The target is a YdhG-like domain-containing protein from Microbacteriaceae.

Target sequence: MTEIDDYIAAAPEATRERLTAVREVLLRCIPNGTEAFRYGMPAVMIDARHGLHYAHWKQHLALYPIYRGDETFEATVGPFRAKTDSVHFSHAQPLPLDVIELIATALAVRD

Starting nanobody sequence: QVQLQESGGGLVQAGGSLRLSCAASGRTFSAIGYGWYRQAPGKEREFVATIVEGGFTDYADSVKGRFTISRDNAKNTVYLQMNSLKPEDTAVYYCAASVNYDGIFDGNAKGWSYWGQGTQVTVSS

This is the structural model for those sequences.
């Protein structure tokens, strides 16, 4: 019904489950978040300008942007960081929902 | 680390067209997006267009349908094709590059990492 629903439905079958899982985690961890479709990908926005975007690619899912966090955050998220402020989750590995929860929770409490 | 140089500005009659170029050099592999901003005298610098890795674009409402941003990766050059120019398009046009998604997605001029020196576009009525 939305651009986000269409985006997920157009993905390969196994990737649809992963995208749906990401979407559900983000909405749960960012309870006042608003869904949007920006730059060709779904997002959950915490205000007019800040949010967490997620996309599927051939080899991975990616989240953007990933702001810097404290030492504990970086120890957990750091292994998944790709370009300076993105993270990648390989399709060849289980989706680490706990890492995604940490990222979403950190965004939800951000000033 | 990324140097940007604009060219192609000038004087044009209303209804006319110009194509701006932005040549990027230095560590261009680190840039994930490019954009155009403009600043008229006495006004704040305003967003015009952006192109990000993957080819996705966005435009200010005031230029949608008239301006097109594009990128030639082989030449490390970003273009702004400006059609149907109006006097209110008169400004100094700046090319910008970002190495971070937050600068681009947050839509804030302060979030852009590198800027060119600007090129003047003047549209006469």
């Amino acid at each position: 019904m939305t651009e986000i629903d269409d985006y997920i439905a157009a993905a390969p079958e196994a990737t649809r489950e992963r995208l749906t899982a990401v979407r559900e985690v983000l909405l749960r961890c960012i309870p006042n978040g608003t869904e949007a479709f920006r730059y060709g990908m779904p997002a959950v926005m915490i205000d007019a300008r800040h949010g967490l975007h997620y996309a599927h690619w051939k080899q991975h899912l990616a989240l953007y942007p990933i702001y810097r966090g404290d030492e504990t955050f970086e120890a957990t998220v750091g292994p998944f960081r790709a370009k300076t402020d993105s993270v990648h989750f390989s399709h060849a590995q289980p989706l680490p929902l706990d890492v995604i929860e940490l990222i979403a929770t950190a965004l939800a409490v951000r000033d | 680390q990324v140097q940007l140089q604009e060219s192609g500005g000038g004087l044009v009659q209303a209804g006319g067209s110009l194509r701006l170029s932005c040549a990027a050099s230095g560590r261009t592999f680190s840039a994930i997006g490019y954009g155009w901003y403009r600043q008229a005298p006495g006004k704040e610098r305003e967003f015009v267009a952006t192109i990000v890795e993957g080819g996705f674009t966005d435009y200010a409402d005031s230029v949608k349908g008239r301006f097109t941003i594009s990128r030639d990766n082989a030449k490390n050059t970003v273009y702004l094709q400006m059609n149907s120019l109006k006097p209110e398009d008169t400004a100094v046009y700046y090319c910008a590059a970002s190495v971070n998604y937050d600068g681009i997605f947050d839509g804030n001029a302060k979030g852009w990492s590198y800027w060119g020196q600007g090129t003047q576009v003047t549209v006469s009525s």

Every structure and binding outcome here is a computational prediction, and none comes from an experiment.

We begin with D106E, in the binder's CDR3, numbering residues sequentially along each chain. It comes out level in the prediction with the starting design, our reference for now. Glutamate keeps the negative charge and reaches one carbon further. Neither design can be placed reliably on the target, so we have no contacts to compare, and Asp106 stays.

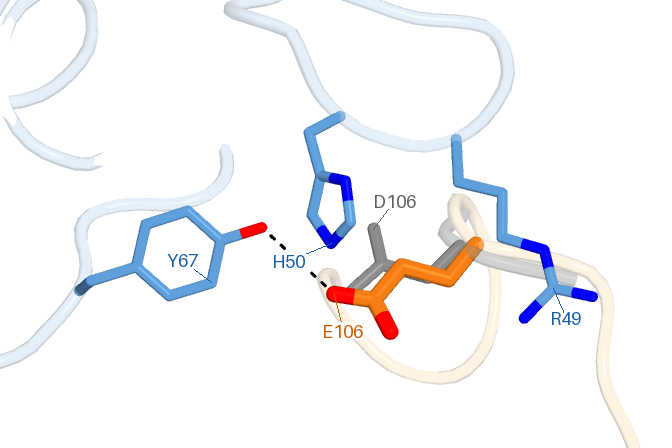
D106E near target Arg49, His50 and Tyr67, with the old side chain in gray, the new one in orange and target residues in blue. Dashes in these pictures mark polar contacts in a single prediction; the discussion ignores those that don't recur across predictions.

Y101D, in the same loop, comes out behind. A large aromatic side chain gives way to a short acid, changing both size and charge. With the position of both binders uncertain, contacts cannot tell us which matters, and we keep Tyr101.

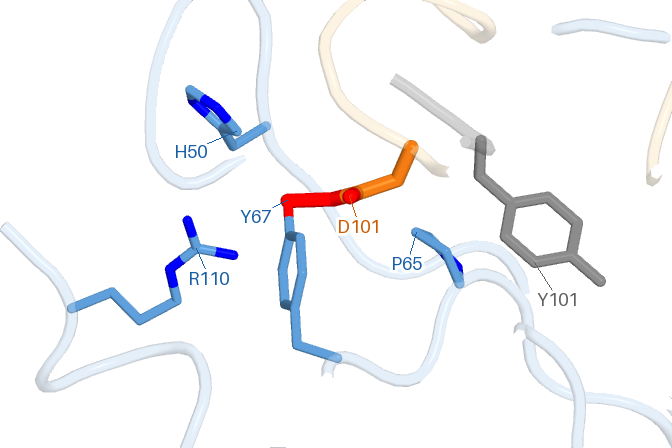
Y101D with target His50, Pro65, Tyr67 and Arg110, the old binder superimposed on the new pose.

Now we move to CDR2 with F56N, and the prediction puts this variant ahead. The binder settles into a defined pose, where Asn56 hydrogen-bonds to the backbone of target Tyr39 and rests against target Tyr39 and Trp57. A phenylalanine side chain cannot form that bond, so the small amide plausibly helps to locate the loop. This variant becomes the reference.

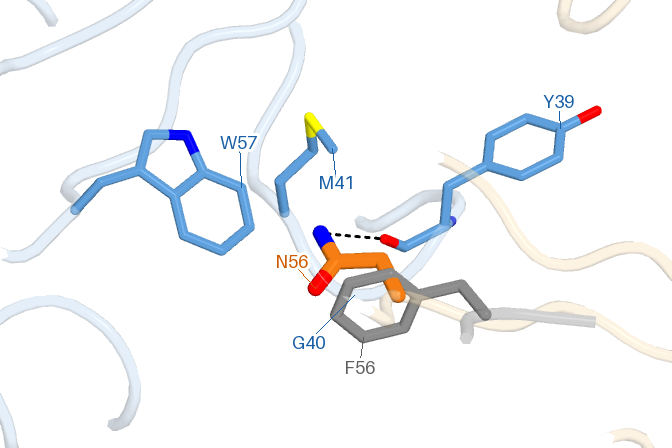
F56N beside target Tyr39, Gly40, Met41 and Trp57.

T50E, also in CDR2, lands far behind the new reference. Thr50 lies against target Tyr39, whereas with glutamate the model finds no dependable arrangement. A longer, charged side chain is probably hard to fit against that aromatic ring, where it may also be partly cut off from water. Threonine stays.

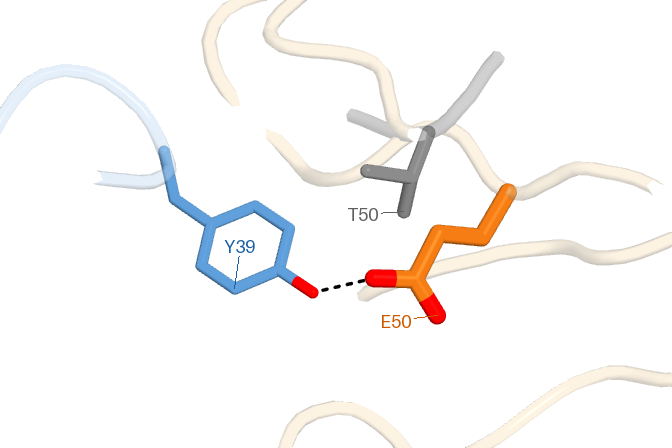
T50E next to target Tyr39.

With D106T, back in CDR3, the prediction is essentially a tie. Asp106 forms a salt bridge with target Arg49, while threonine only brushes target Arg49 and His50. The backbone hydrogen bond from binder Phe29 to target Lys83 disappears too. Since these losses cost so little, the salt bridge seems dispensable, but the reference is unchanged.

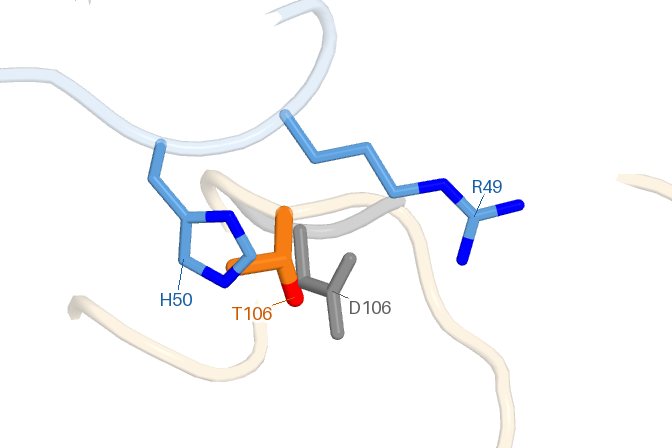
D106T alongside target Arg49 and His50.

Next is Y101H, which comes out far behind in the prediction. In the reference, this CDR3 tyrosine nestles against target Tyr64, Asp85 and Ser86, and makes a backbone hydrogen bond to Asp85. With histidine, the binder's placement becomes uncertain. Histidine offers the same backbone, so the likely problem is its smaller, more polar ring, which may not fill the space. We keep the tyrosine.

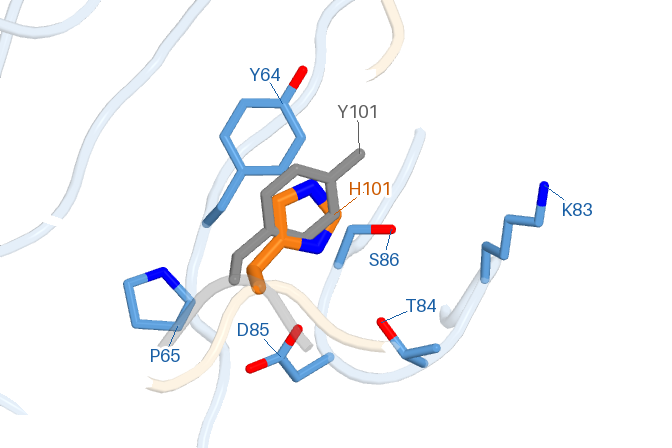
Y101H overlaid on the reference pose, with target Tyr64, Pro65, Lys83, Thr84, Asp85 and Ser86.

In CDR1, I32K leaves the design far behind. Ile32 sits against target Lys83, whose long hydrocarbon stem can be a good partner for a nonpolar side chain. The variant has no trustworthy pose. A reasonable reading is that the edit gives up this packing and brings two positive charges together, and it is not kept.

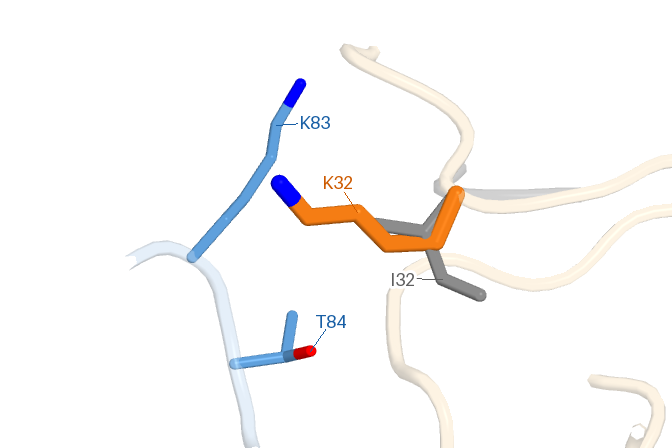
I32K overlaid on the reference pose, near target Lys83 and Thr84.

Returning to CDR2, N56D comes out far behind. Asn56 has its hydrogen bond to the target's Tyr39 backbone and its contacts with Tyr39 and Trp57, but the aspartate variant cannot be positioned with confidence. The two side chains are nearly the same shape, which points to chemistry: aspartate adds a charge and lacks the amide's hydrogen-bond donor. If the partner is a backbone carbonyl, both differences would hurt. Asn56 remains.

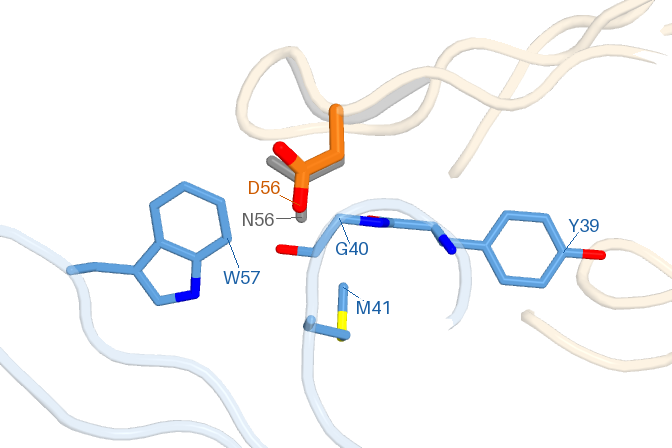
N56D overlaid on the reference pose, with target Tyr39, Gly40, Met41 and Trp57.

For E53A, in the same loop, the predicted result is a long way behind the reference. Glu53 both lies along target Lys83 and forms a salt bridge with it. Alanine has neither the reach nor the charge, and the pose is no longer well defined. This charge pair appears to matter much more than the one at binder position 106, and we keep Glu53.

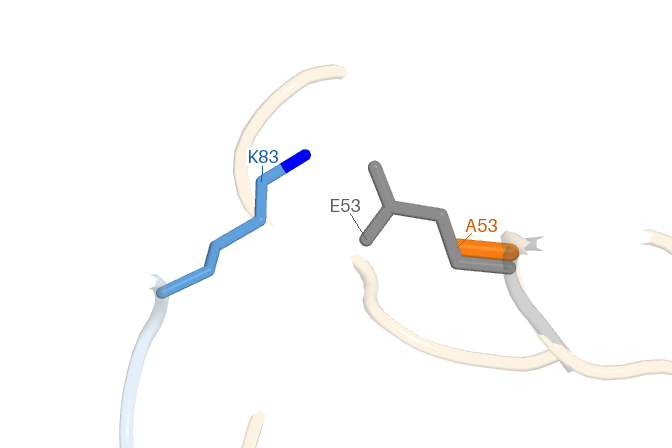
E53A overlaid on the reference pose, beside target Lys83.

N56K puts a positive charge in CDR2, and the variant falls far behind. In place of asparagine's fit against target Tyr39 and Trp57, we get no reliable complex. Lysine can donate hydrogen bonds, but its donor sits at the end of a long, flexible chain and probably overshoots the target backbone. The reference stands.

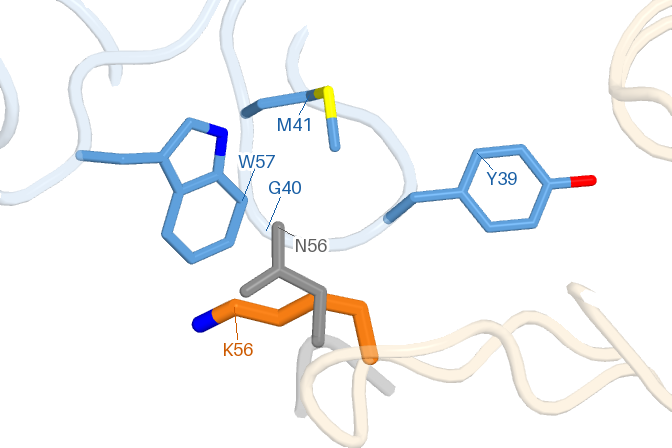
N56K among target Tyr39, Gly40, Met41 and Trp57.

Over in CDR3, N108F comes out far behind in the prediction. Asn108 only grazes target Arg49, yet phenylalanine leaves the whole pose in doubt. So light a contact does not explain so large an effect. The asparagine may support the loop's shape, or the ring may simply not fit, and the edit is dropped.

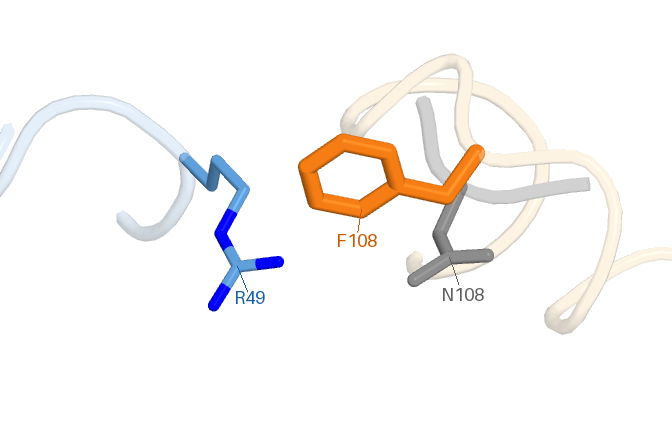
N108F overlaid on the reference pose, near target Arg49.

The CDR2 edit N56Y finishes far behind. You might expect a ring to suit target Tyr39 and Trp57, the aromatic neighbors of Asn56, but no convincing pose emerges. That echoes the starting design, with its phenylalanine here. The site seems to need a compact group that can bond to the target backbone, so asparagine stays.

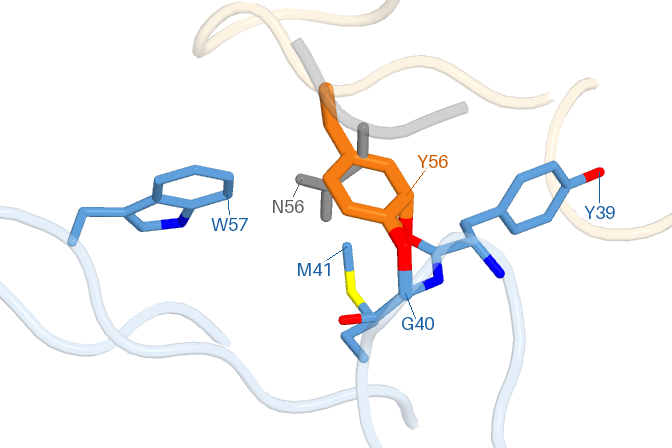
N56Y with target Tyr39, Gly40, Met41 and Trp57.

V52I adds a single carbon to CDR2 and comes out ahead in the prediction. Val52 has no consistent contact with the target, while isoleucine just reaches target Met41. Nearby, binder Asn56 gains a hydrogen bond to the backbone of target Gly40. The extra nonpolar bulk suits a methionine neighbor and may help the loop seat itself. Our reference is now F56N+V52I.

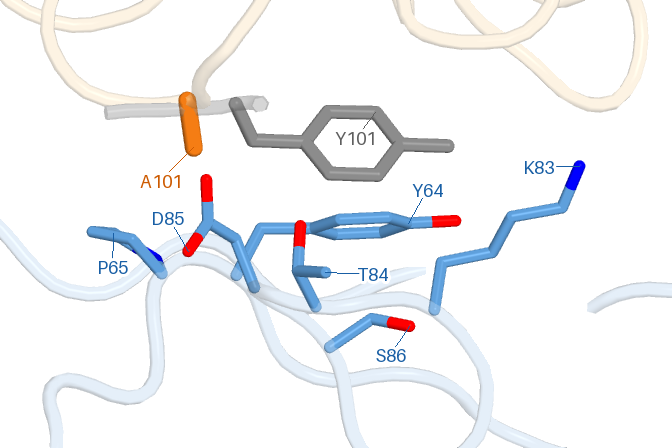
Y101A with target Tyr64, Pro65, Lys83, Thr84, Asp85 and Ser86.



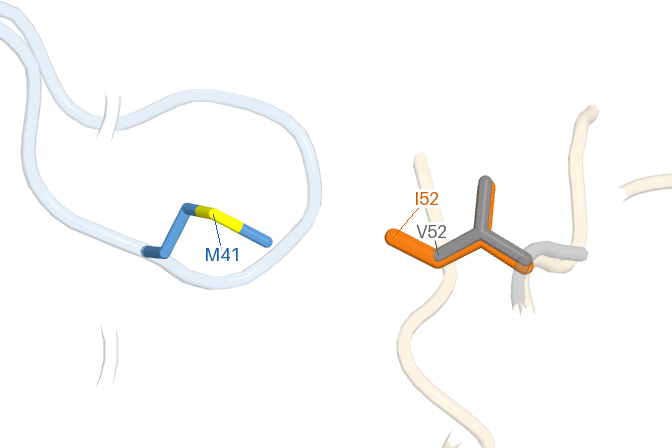
V52I next to target Met41.

Just before V52I in the series, and so compared with F56N alone, the CDR3 edit Y101A comes out far behind and is not kept. Alanine removes the ring that meets target Tyr64, Asp85 and Ser86, and the pose becomes unreliable, suggesting that a backbone hydrogen bond alone cannot hold this position.

Against F56N+V52I, the prediction places Y101R far behind. Tyr101 still fits against target Tyr64, Asp85 and Ser86, with its backbone bond to Asp85. Arginine could in principle pair with that aspartate, but the variant has no settled position. Taken with aspartate, histidine and alanine, this suggests that the broad, neutral ring is what counts. Tyr101 is retained.

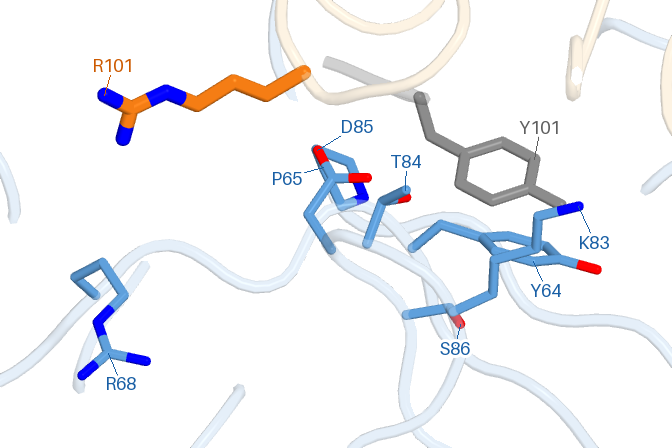
Y101R overlaid on the reference pose, with target Tyr64, Pro65, Arg68, Lys83, Thr84, Asp85 and Ser86.

D106T, this time made on F56N+V52I, comes out ahead. The CDR3 residue gives up its salt bridge with target Arg49 but keeps a backbone hydrogen bond to it, and binder Ile32 and Tyr101 both gain contact with target Thr84. Releasing the charge pair may let the loops settle closer to that residue. The same edit is neutral with Val52, so its benefit seems to depend on the rest of the binder. We carry it into the reference.

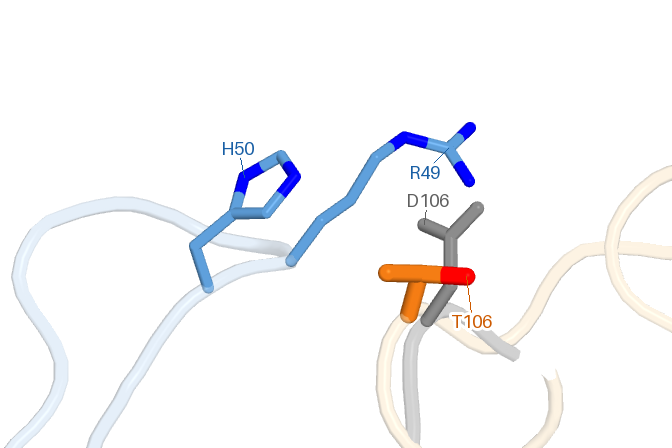
D106T near target Arg49 and His50.

G54D, in CDR2, comes out behind in the prediction. Gly54 scarcely meets target Trp57, whereas aspartate presses against it, and binder Asn56 picks up contact with Trp57 as well. In exchange, Asn56 loses its packing against target Tyr39, and target Thr84 loses both its contact with binder Ile32 and its hydrogen bond with the backbone of binder Val99. The local gain appears to shift the binder away from more useful contacts, so glycine stays.

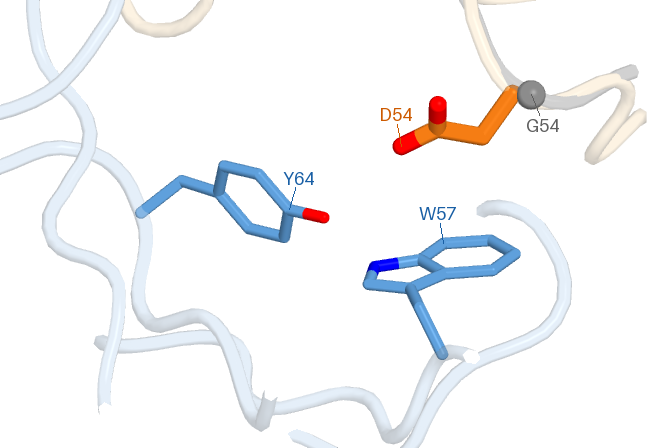
G54D beside target Trp57 and Tyr64.

The best design of the series is therefore F56N+V52I+D106T, which comes out far ahead of the start and has a confidently predicted interface.

Its sequence: QVQLQESGGGLVQAGGSLRLSCAASGRTFSAIGYGWYRQAPGKEREFVATIIEGGNTDYADSVKGRFTISRDNAKNTVYLQMNSLKPEDTAVYYCAASVNYDGIFTGNAKGWSYWGQGTQVTVSS

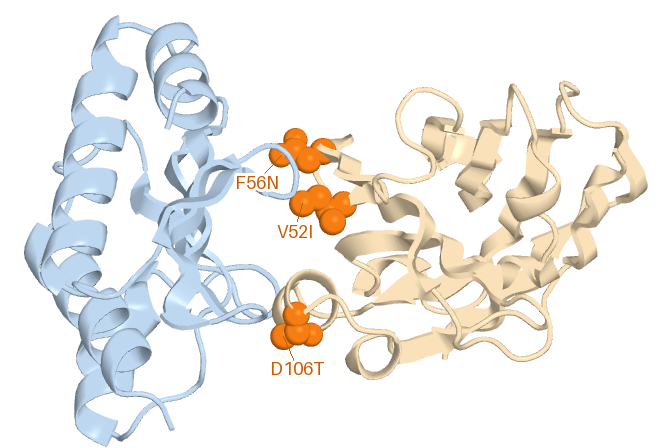
The whole final complex, with the target in pale blue, the binder in pale orange and side chains that differ from the start as orange spheres.

So what does this target want from a binder? Around target Tyr39, the predictions favor a compact CDR2: threonine at 50 and a small neutral amide at 56, supported by binder Asp58, with isoleucine at 52 and glycine at 54. At target Lys83, they favor a nonpolar side chain at binder position 32 and an acid at 53, alongside a backbone hydrogen bond from binder Phe29.

In CDR3, they favor tyrosine at 101, against target Tyr64 and the loop from Thr84 to Ser86, with asparagine kept at 108 and threonine at 106 once Ile52 is present. Binder Val99, Asp102, Ile104 and Phe105 add backbone hydrogen bonds in the model. Asp102 also meets target Pro65 and Tyr67, and Phe105 lies among target Tyr39, His53 and Tyr64, though no variant tests these binder positions.

The predictions disfavor charge or aromatic bulk at 56, an acid at 50 or 54, lysine at 32, phenylalanine at 108, loss of the acid at 53, and smaller or charged replacements for Tyr101.